Biochemist: A tryptophan stands out at this site, the only large aromatic ring among small hydrophobic and charged side chains. It belongs to an HD domain-containing protein from Acidobacteriota, possibly one domain of a longer chain.

The target: MLSVLLELQRLKRLDRTGWVLRGLPPGAESVAAHSYGVALAAMLLADECTARGVELNVERVLRLALLHDLQETRTGDMPRTVADYYGREARKRAERAAFDDVMRGAGARARAWRRDW

The starting 93-residue minibinder: MSKKKKEAKKLEKMISDWFKKRIEKLEKMSPDKKPYIIVRMMDALEGIMYIIDELRASGLDDDDYKEIRKAIKIKMKEADEFIEELLAEEDDD

The two are predicted to dock like this:
Amino acid sequence: MLSVLLELQRLKRLDRTGWVLRGLPPGAESVAAHSYGVALAAMLLADECTARGVELNVERVLRLALLHDLQETRTGDMPRTVADYYGREARKRAERAAFDDVMRGAGARARAWRRDW
Amino acid sequence: MSKKKKEAKKLEKMISDWFKKRIEKLEKMSPDKKPYIIVRMMDALEGIMYIIDELRASGLDDDDYKEIRKAIKIKMKEADEFIEELLAEEDDD
Repeated sequence: MLSVLLELQRLKRLDRTGWVLRGLPPGAESVAAHSYGVALAAMLLADECTARGVELNVERVLRLALLHDLQETRTGDMPRTVADYYGREARKRAERAAFDDVMRGAGARARAWRRDW
Repeated sequence: MSKKKKEAKKLEKMISDWFKKRIEKLEKMSPDKKPYIIVRMMDALEGIMYIIDELRASGLDDDDYKEIRKAIKIKMKEADEFIEELLAEEDDD
């Protein structure tokens, strides 16, 4: 568990690569800052949907949002312009391997987080 | 209407139309896929809003609107391709 918690700190220091490639200075937006914004926006939309009677697991929305870029502690942020050079299958294989490496010290929790990733 | 206001309105409409179309489809999707779609849509929108906010703080000119439009199209394409992949694959759910 401690190794996983240390790994998670890297999200706060990792720049969104797509912004750098578009000429924004380093440090404009961290992966952690982006993931937090996505989680808030996704929660807002999910709550509106359930208020309208849409069948939706809001907890799963939040878990997916918080976890969706976790593998980037190992792969770095991989914007679409970079990912296209590798192709869909190679990208998915690398992301899965990176996620599994991050979660290696989490024991049984790795399976639950893997499902929500 | 000024040139800048006209361009801003075009961007707003492009974002609104894209978002509205996907929301209308969301209710018809299987419950286990809805969270994935929501997260990808909001990931794209968050990126778009971040770009707009950064450029607003520095002042908007004609080159800024061009770059915003490019970034928006890229984010929309990325999200749409993920959604298509998710819907085309048979999940073992």

What kind of evidence do we have?

Structural biologist: Structures and outcomes alike are computed, so every statement about binding is a prediction from a modelled interface. Each step swaps binder residues in the best design so far and is compared with that design.

Biochemist: The first step is I38L. On the binder's second helix, I38 nestles among target A42, L45, L56 and V61. What happens?

Structural biologist: The modelled interaction gets weaker, so isoleucine stays. Leucine keeps target L45 and L56 and reaches A46, but loses A42 and V61. Its different branching may fit this hollow less well.

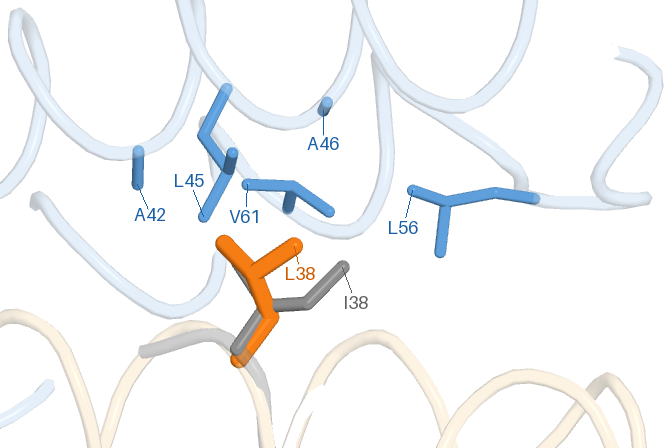
I38L beside target A42, L45, A46, L56 and V61, with the old side chain gray, the new one orange and target residues blue. In every panel, a dashed line is a polar contact in that particular model; some don't hold up in repeat predictions, and the text doesn't count them.

Biochemist: What about G47D+Y50F, on the same helix? G47 only grazes target W19 and H34, while Y50 lies against W19 and E29 and hydrogen-bonds to the A28 backbone.

Structural biologist: The pair is predicted to be advantageous and is carried forward. D47 meets target W19 and forms a salt bridge with R16, despite the nearby negative E29. F50 gives up the hydrogen bond but touches W19, L24, A28 and E29. Either the charge pair or the broader nonpolar contact could be responsible.

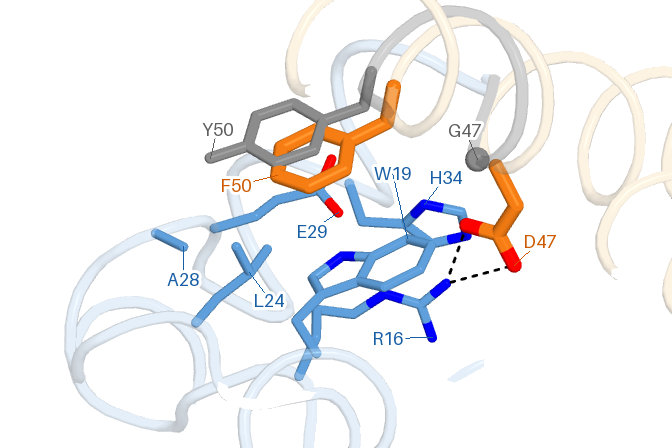
G47D+Y50F with target R16, W19, L24, A28, E29 and H34.

Biochemist: Binder I51 also leans on target W19. How does I51R fare?

Structural biologist: It is predicted to be tolerated, with no gain, so I51 remains. Arginine still touches the ring, probably through its hydrocarbon stem, but brings its positive charge near target R22.

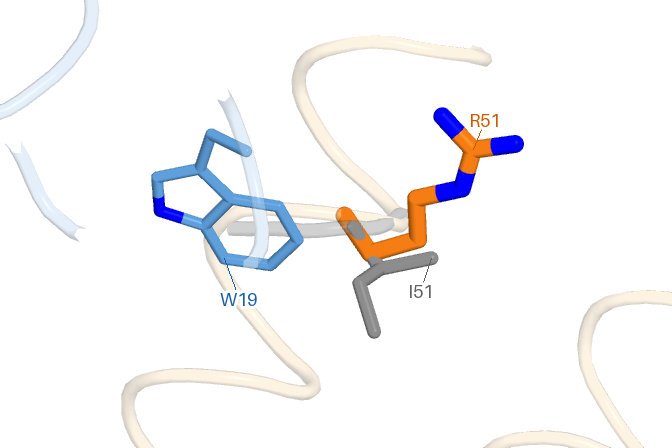
I51R next to target W19.

Biochemist: Take P35I+E85Q. Early in the second helix, P35 contacts target L56, R60 and V61; on the third, E85 pairs with target R88.

Structural biologist: The modelled interaction holds level, and neither is kept. I35 trades target L56 for L64, and Q85 replaces the salt bridge with a hydrogen bond. Binder D32 gains a salt bridge to target R60 while Y36 loses its hydrogen bond there, so gains and losses may cancel.

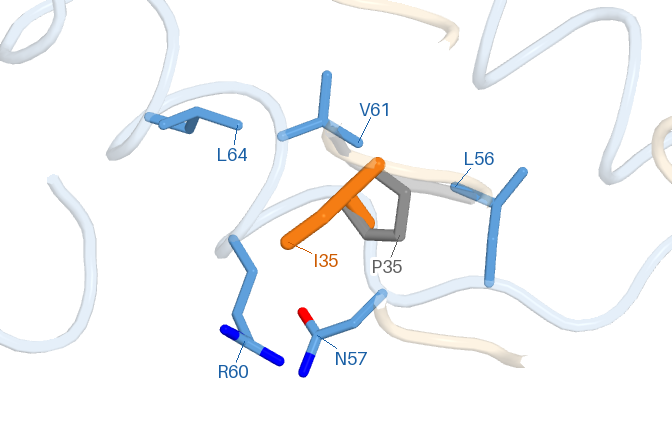
P35I among target L56, N57, R60, V61 and L64.

Biochemist: And I38L+I51M, changing the isoleucines in the hydrophobic hollow and on target W19?

Structural biologist: Together they are predicted to be tolerated, though not adopted. M51 stays on W19, and L38 touches target A42, L45 and A46 without L56 or V61. Both the background and the accompanying swap differ from the first step, so leucine's cost may depend on context.

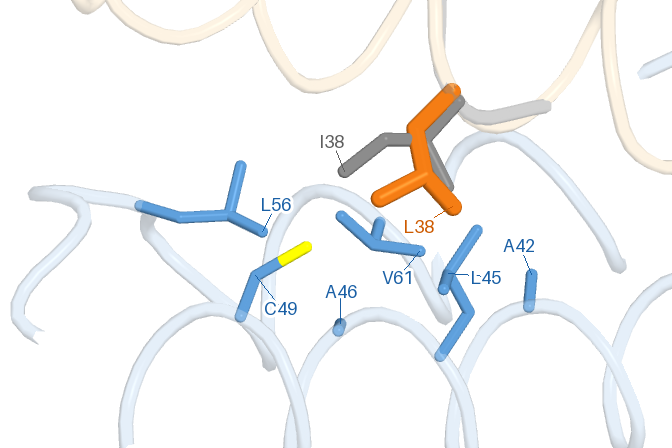
I38L with target A42, L45, A46, C49, L56 and V61.

Biochemist: Midway along the second helix, E46 rests against target G37, V38 and A41. What does E46D do?

Structural biologist: The prediction hardly moves, and E46 stays. Aspartate keeps target V38 and hydrogen-bonds to H34, but loses G37 and A41 and sits near the negative E29, plausibly an even trade.

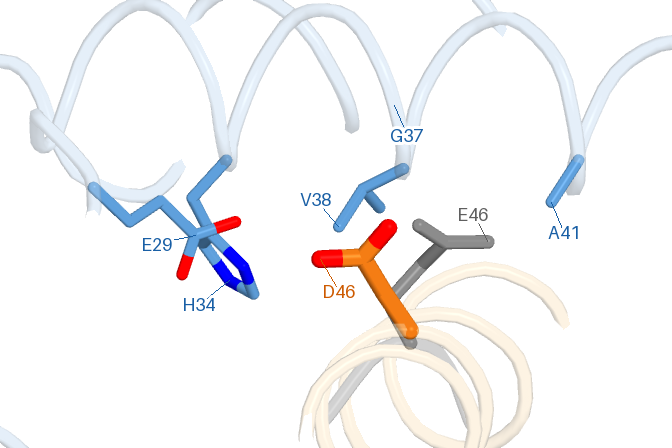
E46D with target E29, H34, G37, V38 and A41.

Biochemist: On the first helix, binder F19 touches target L45. What follows from F19L?

Structural biologist: The modelled interaction gets stronger, and leucine is kept. Yet it makes no lasting contact with the target, so the contacts don't explain the gain. Perhaps a smaller side chain lets the helices settle better.

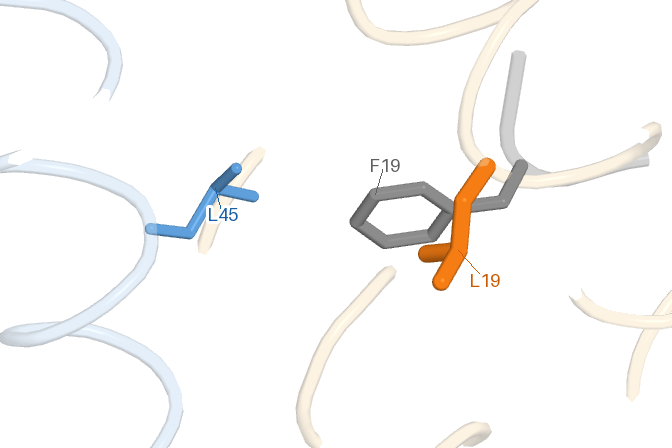
F19L near target L45.

Biochemist: One turn along, I23 also meets target L45. How about I23L?

Structural biologist: That swap is predicted to be tolerated, and goes no further. Leucine preserves the contact, suggesting that either branching pattern serves here.

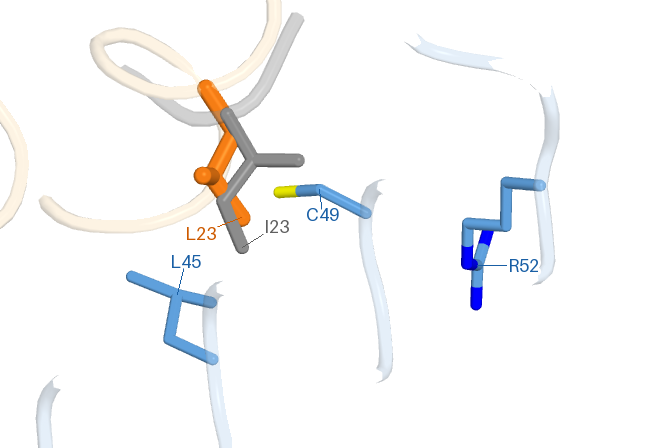
I23L with target L45, C49 and R52.

Biochemist: Next is K34H+E85P. Binder K34 lies along target V54 and L56 and hydrogen-bonds to the E55 backbone, while E85 has its salt bridge to target R88.

Structural biologist: The modelled interaction is about unchanged, so both originals stay. The histidine retains only target L56, and the proline loses hold of the target. Binder E27 gains a salt bridge with target R52 and P31 touches E55, which may compensate.

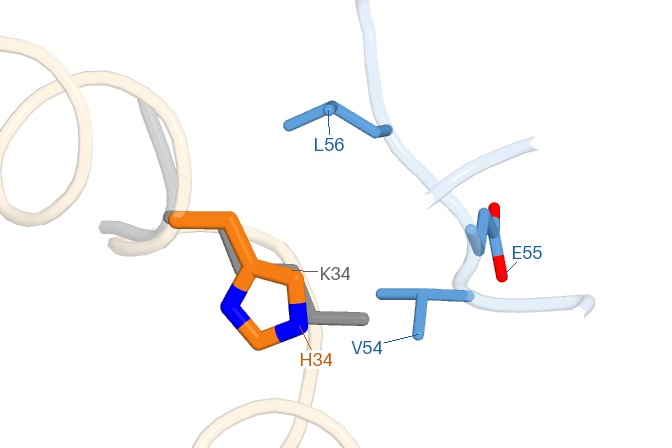
K34H beside target V54, E55 and L56.

Biochemist: What of I51L+R56K? I51 is on target W19, and binder R56, further along that helix, has no regular partner across the interface.

Structural biologist: Both are predicted to be tolerated together, but aren't retained. Leucine still meets W19 and lysine stays clear of the target, as might be expected of such conservative swaps.

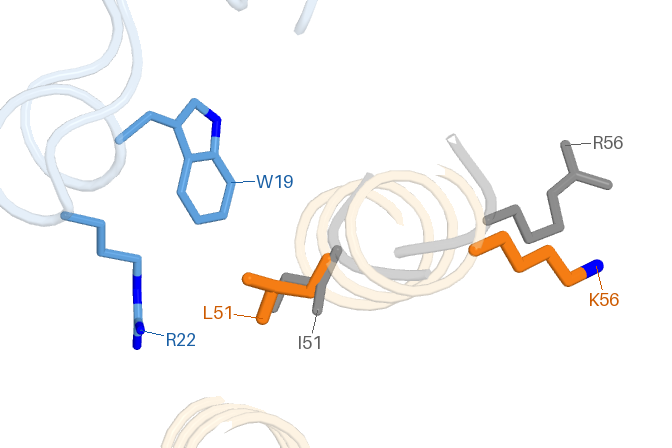
I51L+R56K with target W19 and R22.

Biochemist: Now K20E+Y36R. On the first helix, K20 has no stable target contact; on the second, Y36 touches target R60 and L64, hydrogen-bonding to R60.

Structural biologist: This combination is predicted to be advantageous and becomes the best design so far. E20 forms a salt bridge with target R52, and binder I23 now reaches C49 and R52 too. R36 keeps target L64 and hydrogen-bonds to the backbone of R115 and W117, although it lies near the positive R60. New polar links at both positions may help, but their shares can't be separated.

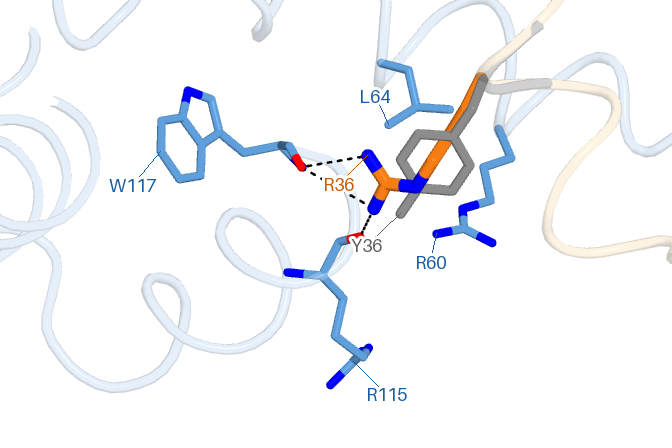
Y36R with target R60, L64, R115 and W117.

Biochemist: In R56L+G59P, neither binder R56 nor G59, in the following loop, engages the target consistently. Does changing them matter?

Structural biologist: The modelled interaction stays much the same, and neither is adopted. The replacements don't engage the target either, which probably explains it, though binder E46 shifts from target A41 toward H34.

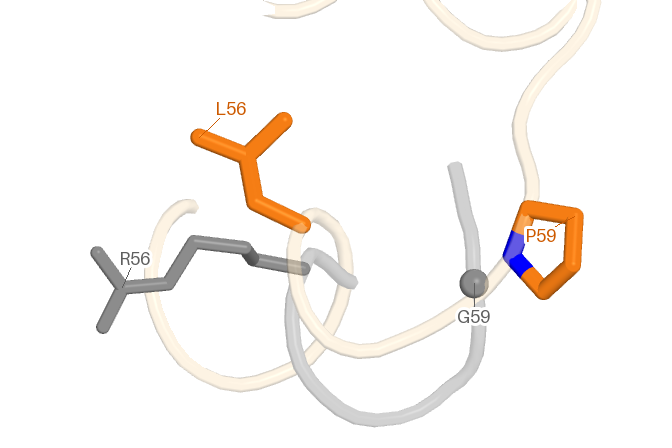
R56L+G59P, with no target residue close enough to be drawn.

Biochemist: What does E46D do on this background, with E46 still against target G37, V38 and A41?

Structural biologist: Again it is predicted to be tolerated, and glutamate stays. Aspartate keeps target G37 and V38, loses A41 and hydrogen-bonds to H34 near E29. Either acid seems to fit.

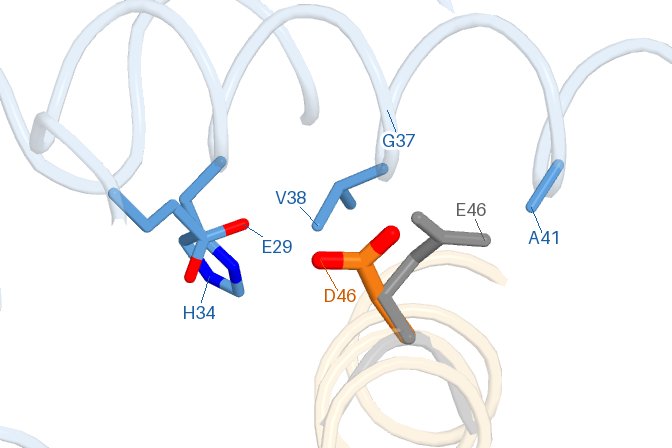
E46D amid target E29, H34, G37, V38 and A41.

Biochemist: Consider D43H+I51R. Binder D43, on the second helix, hydrogen-bonds to target H34, and I51 touches W19.

Structural biologist: There is no real change in the modelled interaction, so neither carries over. H43 keeps the hydrogen bond and lies against target H34, V38 and H68, while binder V39 loses L64. R51 again touches W19 near R22. Preserving the main partners may be why little changes.

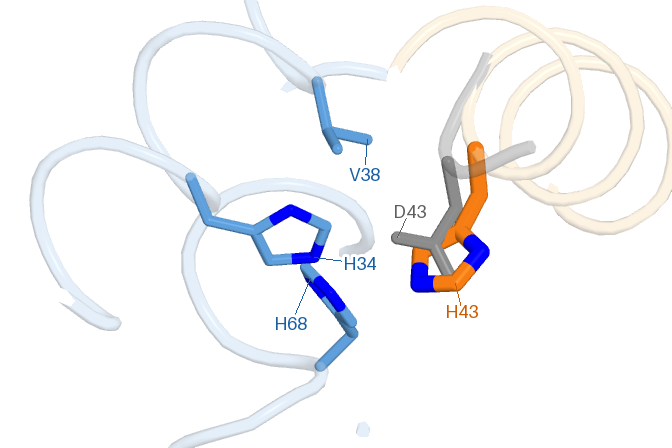
D43H with target H34, V38 and H68.

Biochemist: How about E54T+E78I? Binder E54, on the second helix, just brushes target L24, and E78, on the third, rests against R80.

Structural biologist: The pair is predicted to be tolerated and is left behind. Threonine is just as distant, and isoleucine still touches target R80, so neither charge appears essential.

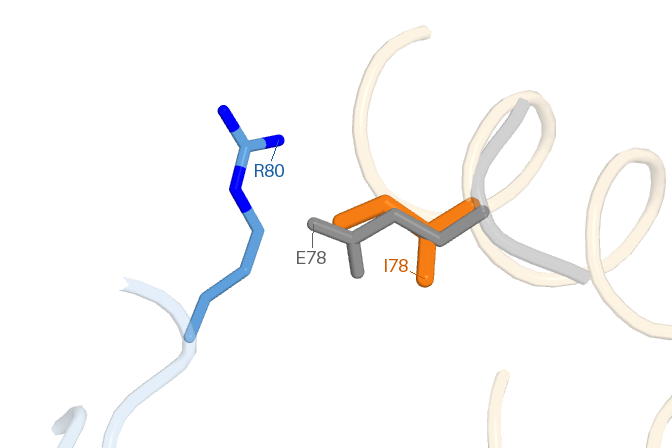
E78I beside target R80.

Biochemist: Then I23V+M42F. I23 spans target L45, C49 and R52, and binder M42, on the second helix, sits against target A41, A42 and L45.

Structural biologist: These swaps are predicted to be damaging, so both are dropped. Valine reaches only L45. Phenylalanine keeps methionine's partners, but binder E46 loses target A41. The shorter reach, the rigid ring or both could be at fault.

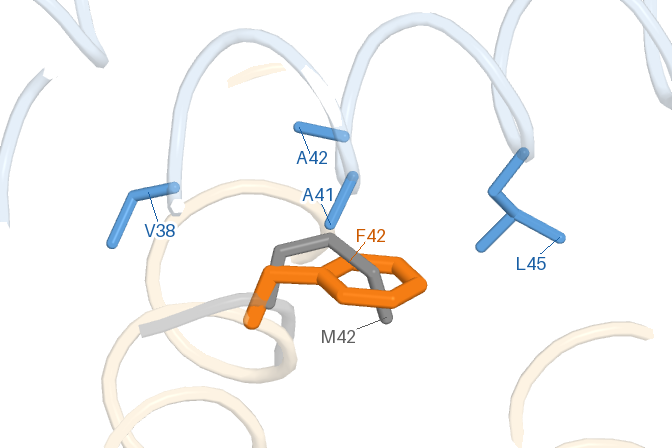
M42F with target V38, A41, A42 and L45.

Biochemist: And E54V+E78Q, with binder E54 skimming target L24 and E78 against R80?

Structural biologist: The modelled interaction is essentially level, and both glutamates stay. Valine hardly reaches L24 and glutamine keeps the R80 contact, again suggesting undemanding positions.

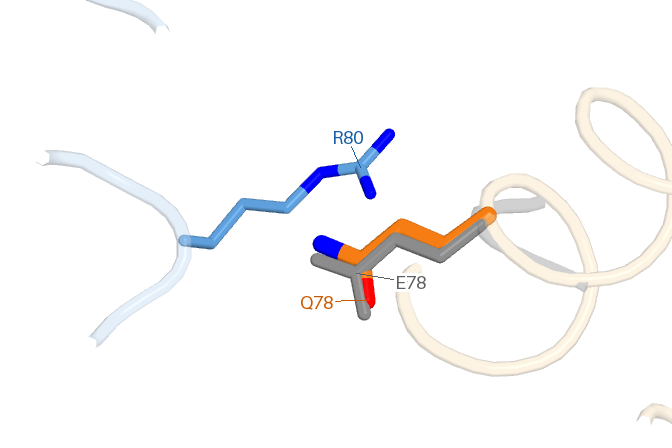
E78Q beside target R80.

Biochemist: Which design comes out best overall?

Structural biologist: The one carrying F19L+K20E+Y36R+G47D+Y50F. Its modelled interaction is far stronger than the starting design's, and its interface is confidently predicted.

Its sequence: MSKKKKEAKKLEKMISDWLEKRIEKLEKMSPDKKPRIIVRMMDALEDIMFIIDELRASGLDDDDYKEIRKAIKIKMKEADEFIEELLAEEDDD

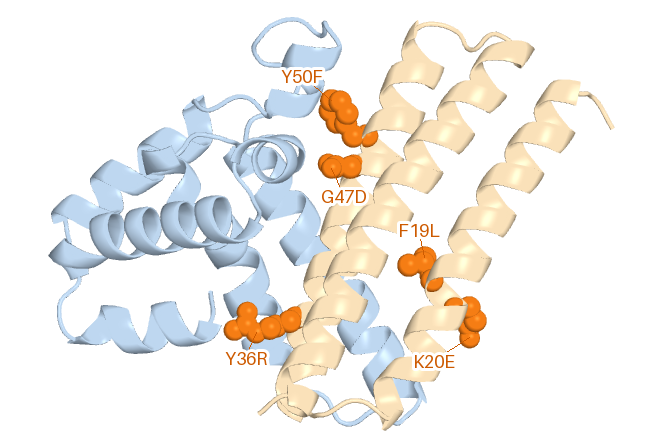
The whole final complex, with the target pale blue, the binder pale orange and side chains that differ from the start as orange spheres.

Biochemist: So what does this target want from a binder?

Structural biologist: The predictions favor a helix laying nonpolar side chains along the target's hydrophobic surface. Binder P35, I38, V39 and M42 cover target A41, A42, L45, L56, V61, L64 and A65, helped by isoleucine or leucine at binder 23. V39 is never varied, so its role is inferred from contacts alone. Around target W19, they favor F50 together with D47, which pairs with target R16, while binder 51 accepts several side chains with hydrocarbon bulk.

At the edges, they favor E20 facing target R52 together with R36 reaching the backbone of R115 and W117. Binder 43 suits a hydrogen-bonding partner for target H34, and 46 takes either acid. Binder 54, 56, 59, 78 and 85 look permissive, though they change only in pairs.

The predictions argue against phenylalanine at binder 19, where leucine does better, and against combining valine at 23 with phenylalanine at 42. At 38, isoleucine is the safer choice, since leucine loses target V61 both times and never improves the modelled interaction.